# Reshaping a minibinder against an archaeal DUF5611 protein

The surface this binder covers runs along one helix of the target, across the neighboring strands and loops, and onto the edge of a second helix. It mixes nonpolar side chains with polar and charged ones. The target is a DUF5611 domain-containing protein from a Methanomassiliicoccales archaeon, and the binder is a 76-residue minibinder that meets it with two helices.

Target sequence: MMEYDIKRGHFKNIESDGLKDMLTEFFGGYQEDGDTLIANYGAMIEMRVKVLSKSSLVVETKTDTNVSDDVAMDTIRKFNKFLESATGLNSKQRRDRLSKKAKEGKL

Starting design: SLKAMLEAIKTILRKSFAVAKKARQIVAKIKDGELKKKGEEIISNLTILIFVAVGYLLDKYDKAVAVASGLASDDD

Predicted structure:
Amino acid sequence: MMEYDIKRGHFKNIESDGLKDMLTEFFGGYQEDGDTLIANYGAMIEMRVKVLSKSSLVVETKTDTNVSDDVAMDTIRKFNKFLESATGLNSKQRRDRLSKKAKEGKL
Amino acid sequence: SLKAMLEAIKTILRKSFAVAKKARQIVAKIKDGELKKKGEEIISNLTILIFVAVGYLLDKYDKAVAVASGLASDDD
């Protein structure tokens, strides 16, 4: 599982039905498995997302690596836009935070 | 050029997916249940990191296309 920070003050956008609405918007729907939400789209055979706290969520994916370049790129764009919407952090900010945690031994 | 930039991104994507595919083949042969679970988690994290890295490159490419489009529309 990959843990992502949620930008301060952004949790309000994903609480209640907010995260479910985002999964519908970006991926066309979701399924529930307890407190985990599940989506599939393009190259993502399965994406699992769960809110850990007001400041973090976790993501896990099963990916089809045999898809066309166009399908993969579309999937990657949607995945990153979804995470930006859910966390309030863009791809650069999420990458920078993960790199800092790895450098500090917190992954 | 924009075409060269996109082709470089596609090359990085294909090579990264090839690594994930090889890693999946290795994990598929693991018989120990706990080790296999850890391997599957590593593959998931790897593909998410690929998505983040390639997504950054695609965002730079998309912005370059938007700039080029704006410059072309300003010829008048």

Every structure here is a prediction, and every verdict on binding is computed from those structures rather than measured. At each step, a script makes one mutation in the working design, the best sequence so far.

## Step 1: Arginine 14 to lysine

Changing arginine 14 to lysine leaves the binder's predicted affinity about the same. On the first helix, Arg14 rests against the target's Asp69 and forms a salt bridge with it. Lysine does both too, which suggests that either positive side chain can serve this acidic partner. Arg14 stays.

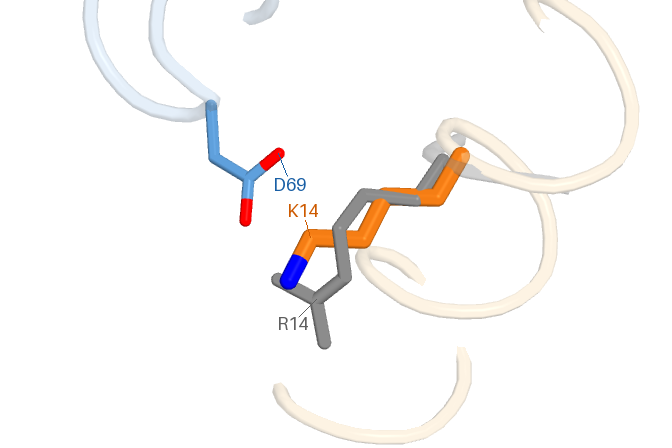
Arginine 14 to lysine beside the target's Asp69, with the old side chain in gray, the new one in orange and target residues in blue. These views use one predicted model apiece and draw its polar contacts as dashes; the description keeps to bonds found in a majority of the models.

## Step 2: Leucine 58 to arginine

The computed effect of leucine 58 to arginine is strongly unfavorable for binding. From the second helix, Leu58 lies against the target's Met73, Ile76 and Arg77, while arginine keeps only Met73. The binder's Ile9 and Leu13 also pick up Met73 as its Lys10 lets go.

The likely problem is a positive charge placed on a greasy patch, next to a target arginine that would repel it. The working design keeps Leu58.

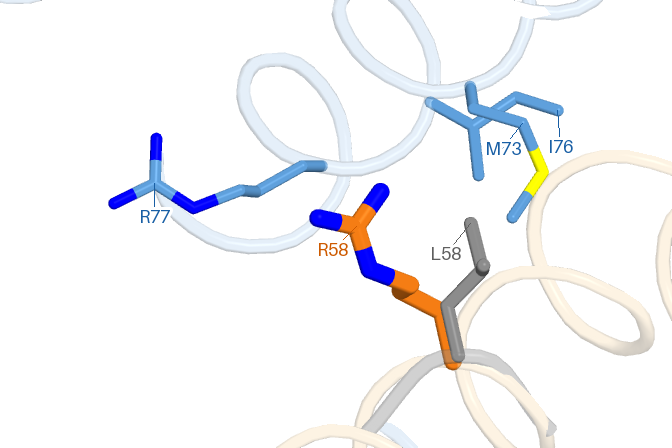
Leucine 58 to arginine, with the target's Met73, Ile76 and Arg77.

## Step 3: Valine 67 to alanine

Next to the working design, the valine 67 to alanine variant is predicted to bind about equally well. Neither side chain makes steady contact with the target from this spot on the binder's second helix, so there is probably little to lose. The mutation is not kept.

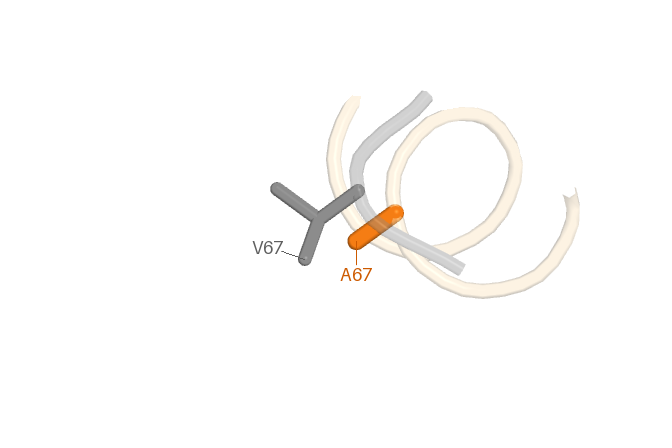
Valine 67 to alanine in the binder, with no target residue near enough to draw.

## Step 4: Phenylalanine 17 to glutamine

Mutating phenylalanine 17 to glutamine lowers the modelled affinity. The ring on the first helix spans the target's Thr65 and Ala72, but glutamine reaches only Thr65. New contacts elsewhere, from binder Asn45 to target Met1 and binder Thr47 to target Thr61, do not compensate. A polar amide may be a poor fit for this partly nonpolar spot, and Phe17 remains.

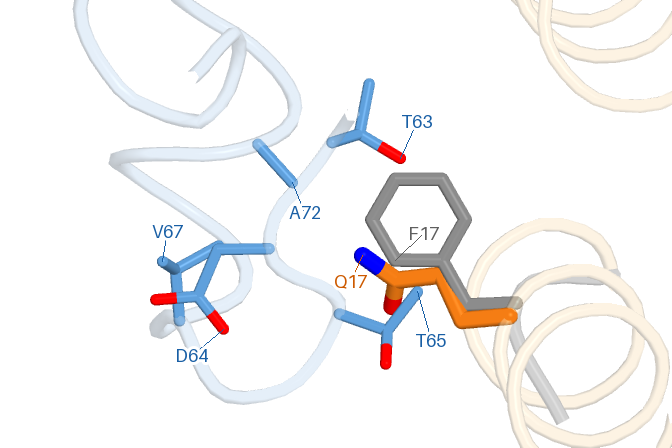
Phenylalanine 17 to glutamine, with target residues including Thr65 and Ala72.

## Step 5: Arginine 24 to glutamine

Arginine 24 to glutamine comes out as favorable for predicted binding. Both side chains reach from the first helix to hydrogen-bond with the target's Thr65 and the backbone of its Thr63. Elsewhere, the binder's Lys10 loses its contact with the target's Asp69.

These contacts do not explain the gain. One possibility is that a shorter, neutral side chain makes the same bonds at a lower cost in lost flexibility and displaced water. Gln24 joins the working design.

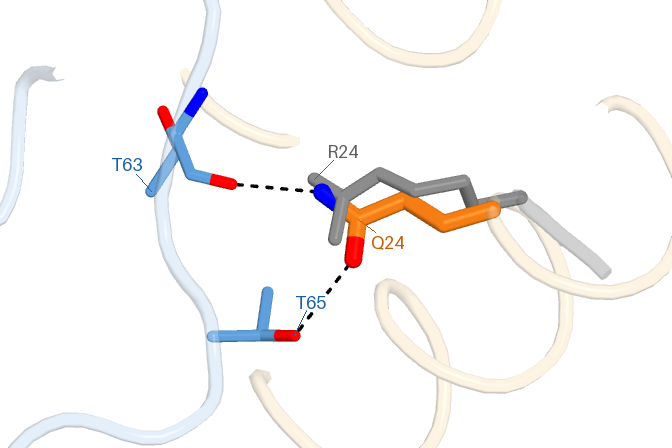
Arginine 24 to glutamine, with the target's Thr63 and Thr65.

## Step 6: Tyrosine 56 to histidine

With tyrosine 56 changed to histidine, the binder is expected to hold the target about as well as before. Either ring leans from the second helix onto the target's Arg95, so the smaller one seems to offer enough flat surface. Tyr56 is retained.

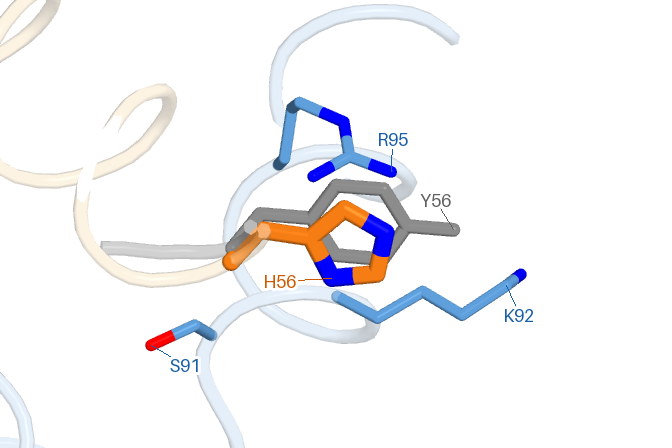
Tyrosine 56 to histidine, near the target's Ser91, Lys92 and Arg95.

## Step 7: Valine 54 to isoleucine

Swapping valine 54 to isoleucine makes no real difference to the computed affinity. Both branched, nonpolar residues sit against the target's Ile76 from the second helix, and the extra carbon finds no new partner. The working design keeps valine.

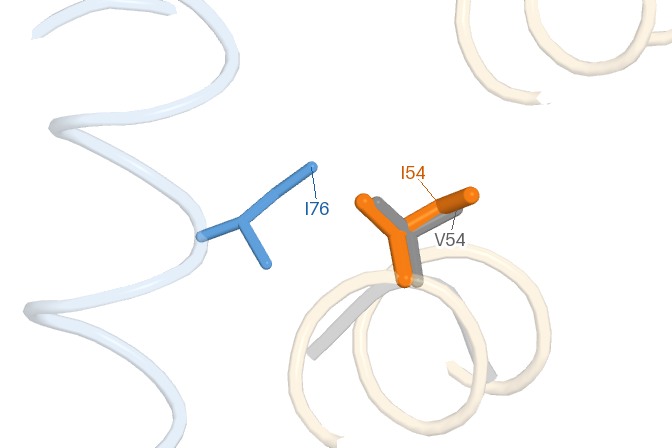
Valine 54 to isoleucine, beside the target's Ile76.

## Step 8: Phenylalanine 17 to leucine

The predicted effect of phenylalanine 17 to leucine is neutral. Leucine only grazes the target's Thr65 and Ala72, where the ring makes firm contact. Since glutamine does harm here and leucine does not, nonpolar character may matter more than close packing, although the two are tested on slightly different working designs. Phe17 stays.

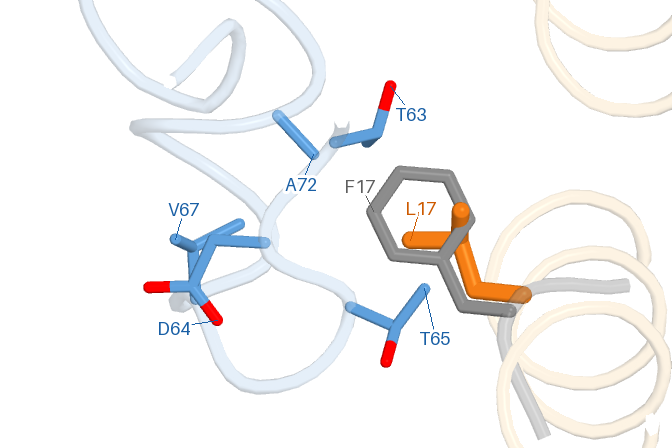
Phenylalanine 17 to leucine, with Thr65, Ala72 and nearby target residues.

## Step 9: Alanine 53 to glycine

The alanine 53 to glycine variant matches the working design in modelled binding. Neither residue has a lasting contact with the target. Glycine tends to loosen helices, but no such cost to the second helix shows in this outcome. Ala53 is kept.

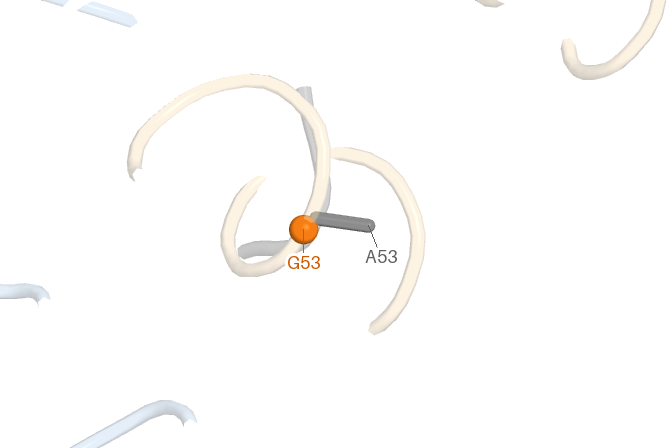
Alanine 53 to glycine, with no target residue close enough to show.

## Step 10: Valine 52 to glutamate

Changing valine 52 to glutamate raises the predicted affinity. In the working design, this valine on the second helix just brushes the target's Tyr4, Asn80 and Arg95. Glutamate packs against Tyr4, hydrogen-bonds to it and forms a salt bridge with the target's Arg94.

This corner of the target offers a hydroxyl group and positive charges, which an acid can pair with and valine cannot. That is the probable source of the gain, and Glu52 is carried forward.

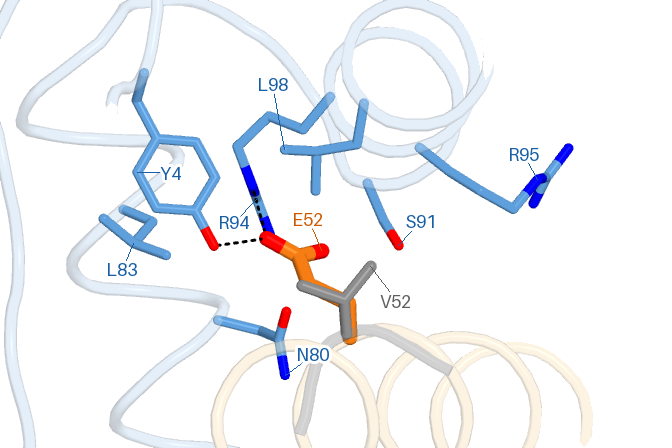
Valine 52 to glutamate, among target residues including Tyr4, Asn80, Arg94 and Arg95.

## Step 11: Lysine 10 to histidine

Lysine 10 to histidine is computed to be neutral for binding. On the first helix, Lys10 touches the target's Met73. Histidine keeps that contact and adds packing and a hydrogen bond with the target's Asp69, while the binder's Leu13 gains contact with both. Why these additions bring no benefit is unclear, and lysine stays.

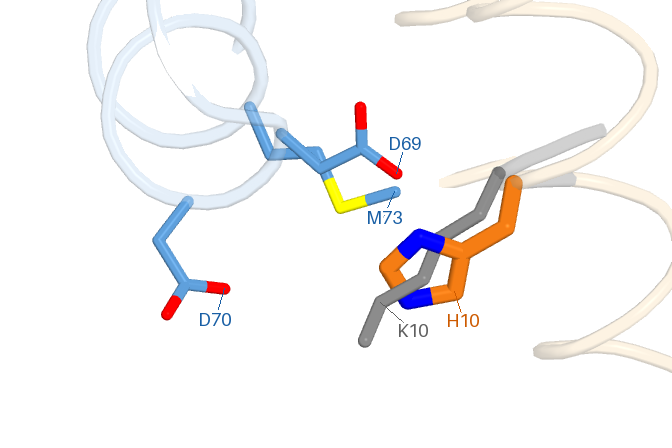
Lysine 10 to histidine, with the target's Asp69, Asp70 and Met73.

## Step 12: Leucine 6 to tryptophan

Compared with the working design, the leucine 6 to tryptophan variant is predicted to bind similarly. Early in the first helix, leucine hardly reaches the target's Met73, whereas the large ring settles against it. The binder's Leu13 again picks up target Asp69 and Met73. More packing at this edge seems to add little, so Leu6 remains.

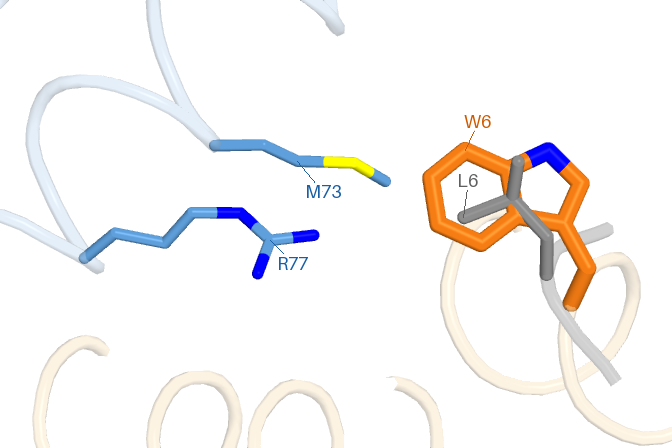
Leucine 6 to tryptophan, near the target's Met73 and Arg77.

## Step 13: Glutamate 52 to aspartate

Shortening glutamate 52 to aspartate leaves the expected affinity essentially unchanged. Aspartate gives up the target's Tyr4 but keeps the salt bridge to Arg94. It also hydrogen-bonds to the target's Ser91 and meets Arg95 with both packing and a second salt bridge. The two acids perform alike, suggesting that negative charge counts for more than the exact partners. Glu52 stays.

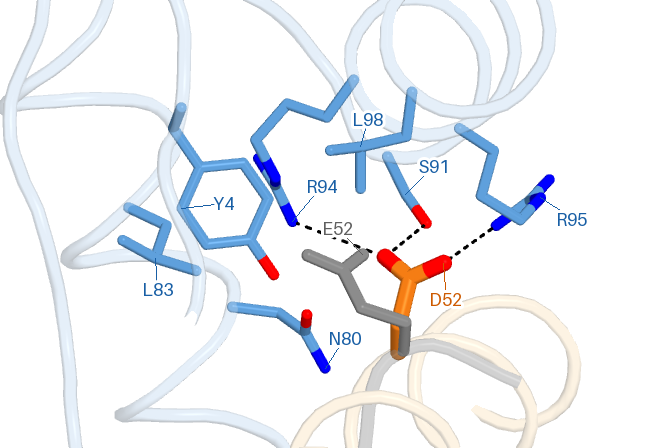
Glutamate 52 to aspartate, with target residues including Tyr4, Ser91, Arg94 and Arg95.

## Step 14: Phenylalanine 51 to threonine

The modelled effect of phenylalanine 51 to threonine is neutral. From the second helix, the ring contacts the target's Met44, Thr63, Ile76 and Phe79. Threonine loses the first two but holds Ile76, Phe79 and the backbone hydrogen bond to the target's Asn80.

The binder's Phe17 now touches Thr63, which may offset some of the loss. The working design keeps Phe51.

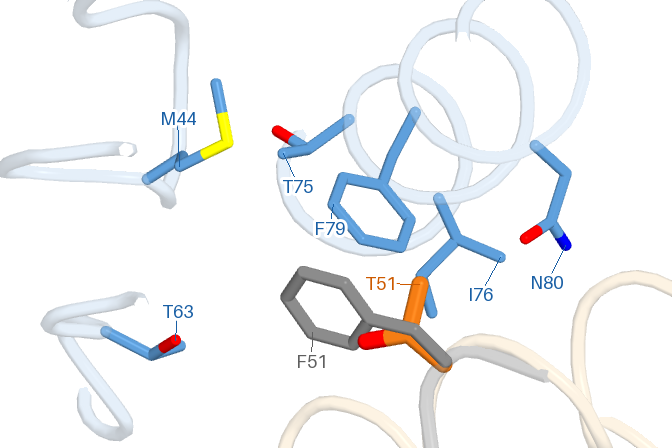
Phenylalanine 51 to threonine, with target residues including Met44, Thr63, Ile76, Phe79 and Asn80.

## Step 15: Glutamate 41 to arginine

The glutamate 41 to arginine variant is predicted to bind on a par with the working design. On the second helix, Glu41 hydrogen-bonds to the backbone of the target's Met1, a residue that arginine only skims. The binder's Asn45 gains a bond to the backbone of target Met2, perhaps balancing the loss. Glu41 is retained.

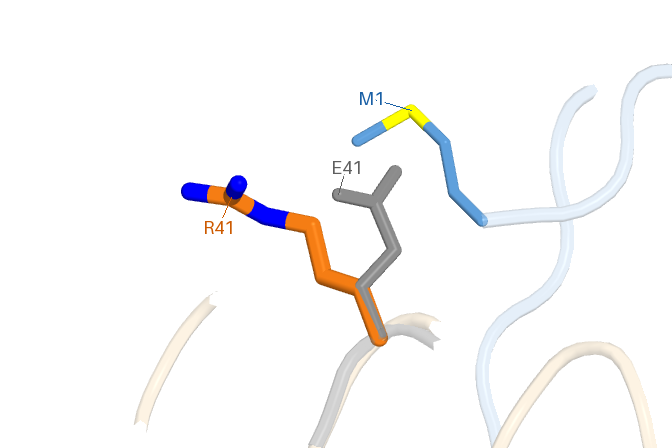
Glutamate 41 to arginine, beside the target's Met1.

## Step 16: Leucine 13 to phenylalanine

Enlarging leucine 13 to phenylalanine decreases the computed affinity. Leu13, on the first helix, rests on the target's Ala72, and the ring extends that contact to Met73 and Ile76. However, binder Arg14 stops packing against target Asp69, and binder Phe17 loses Ala72. The bulkier side chain may be propping its neighbors away from the surface. Leu13 stays.

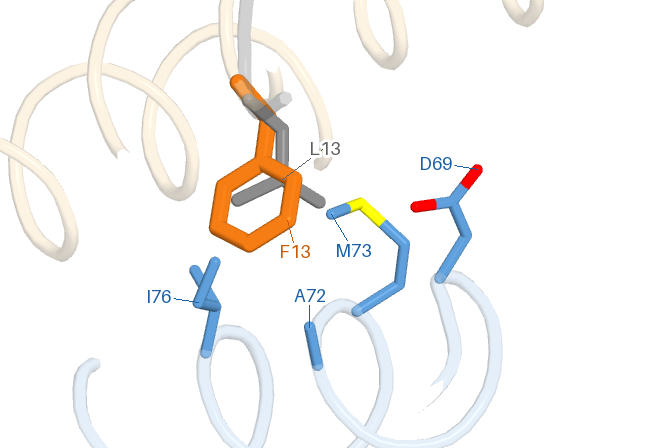
Leucine 13 to phenylalanine, with the target's Asp69, Ala72, Met73 and Ile76.

## The final design

The best design overall carries two mutations, arginine 24 to glutamine and valine 52 to glutamate. It is predicted to bind far better than the starting design, and its interface is modelled with confidence.

Final design: SLKAMLEAIKTILRKSFAVAKKAQQIVAKIKDGELKKKGEEIISNLTILIFEAVGYLLDKYDKAVAVASGLASDDD

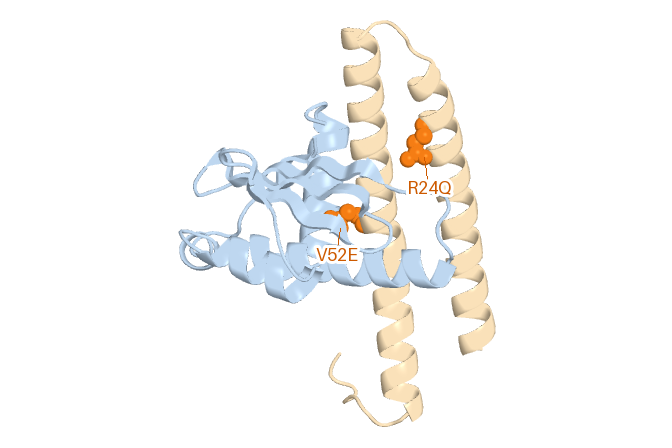
The final complex, with the target in pale blue, the binder in pale orange and the side chains that differ from the start as orange spheres.

## What this target wants

The predictions favor a nonpolar center. Binder Leu58 covers the target's Met73, Ile76 and Arg77, while binder positions 51 and 54 also rest on Ile76, with some freedom in size. Binder Ile48, never varied, lies across the target's strands and Phe79. On the first helix, the models prefer leucine at 13 and a nonpolar residue, phenylalanine or leucine, at 17.

Around that center, they favor matched polar groups: an acid at binder position 52 facing the target's Arg94, and glutamine at 24 bonding to the target's Thr63 and Thr65. Either arginine or lysine at binder position 14 pairs with the target's Asp69.

The predictions argue most strongly against arginine at binder position 58, and also against glutamine at 17 and phenylalanine at 13. Extra contacts alone are a poor guide, since those added at binder positions 6 and 10 bring no predicted gain.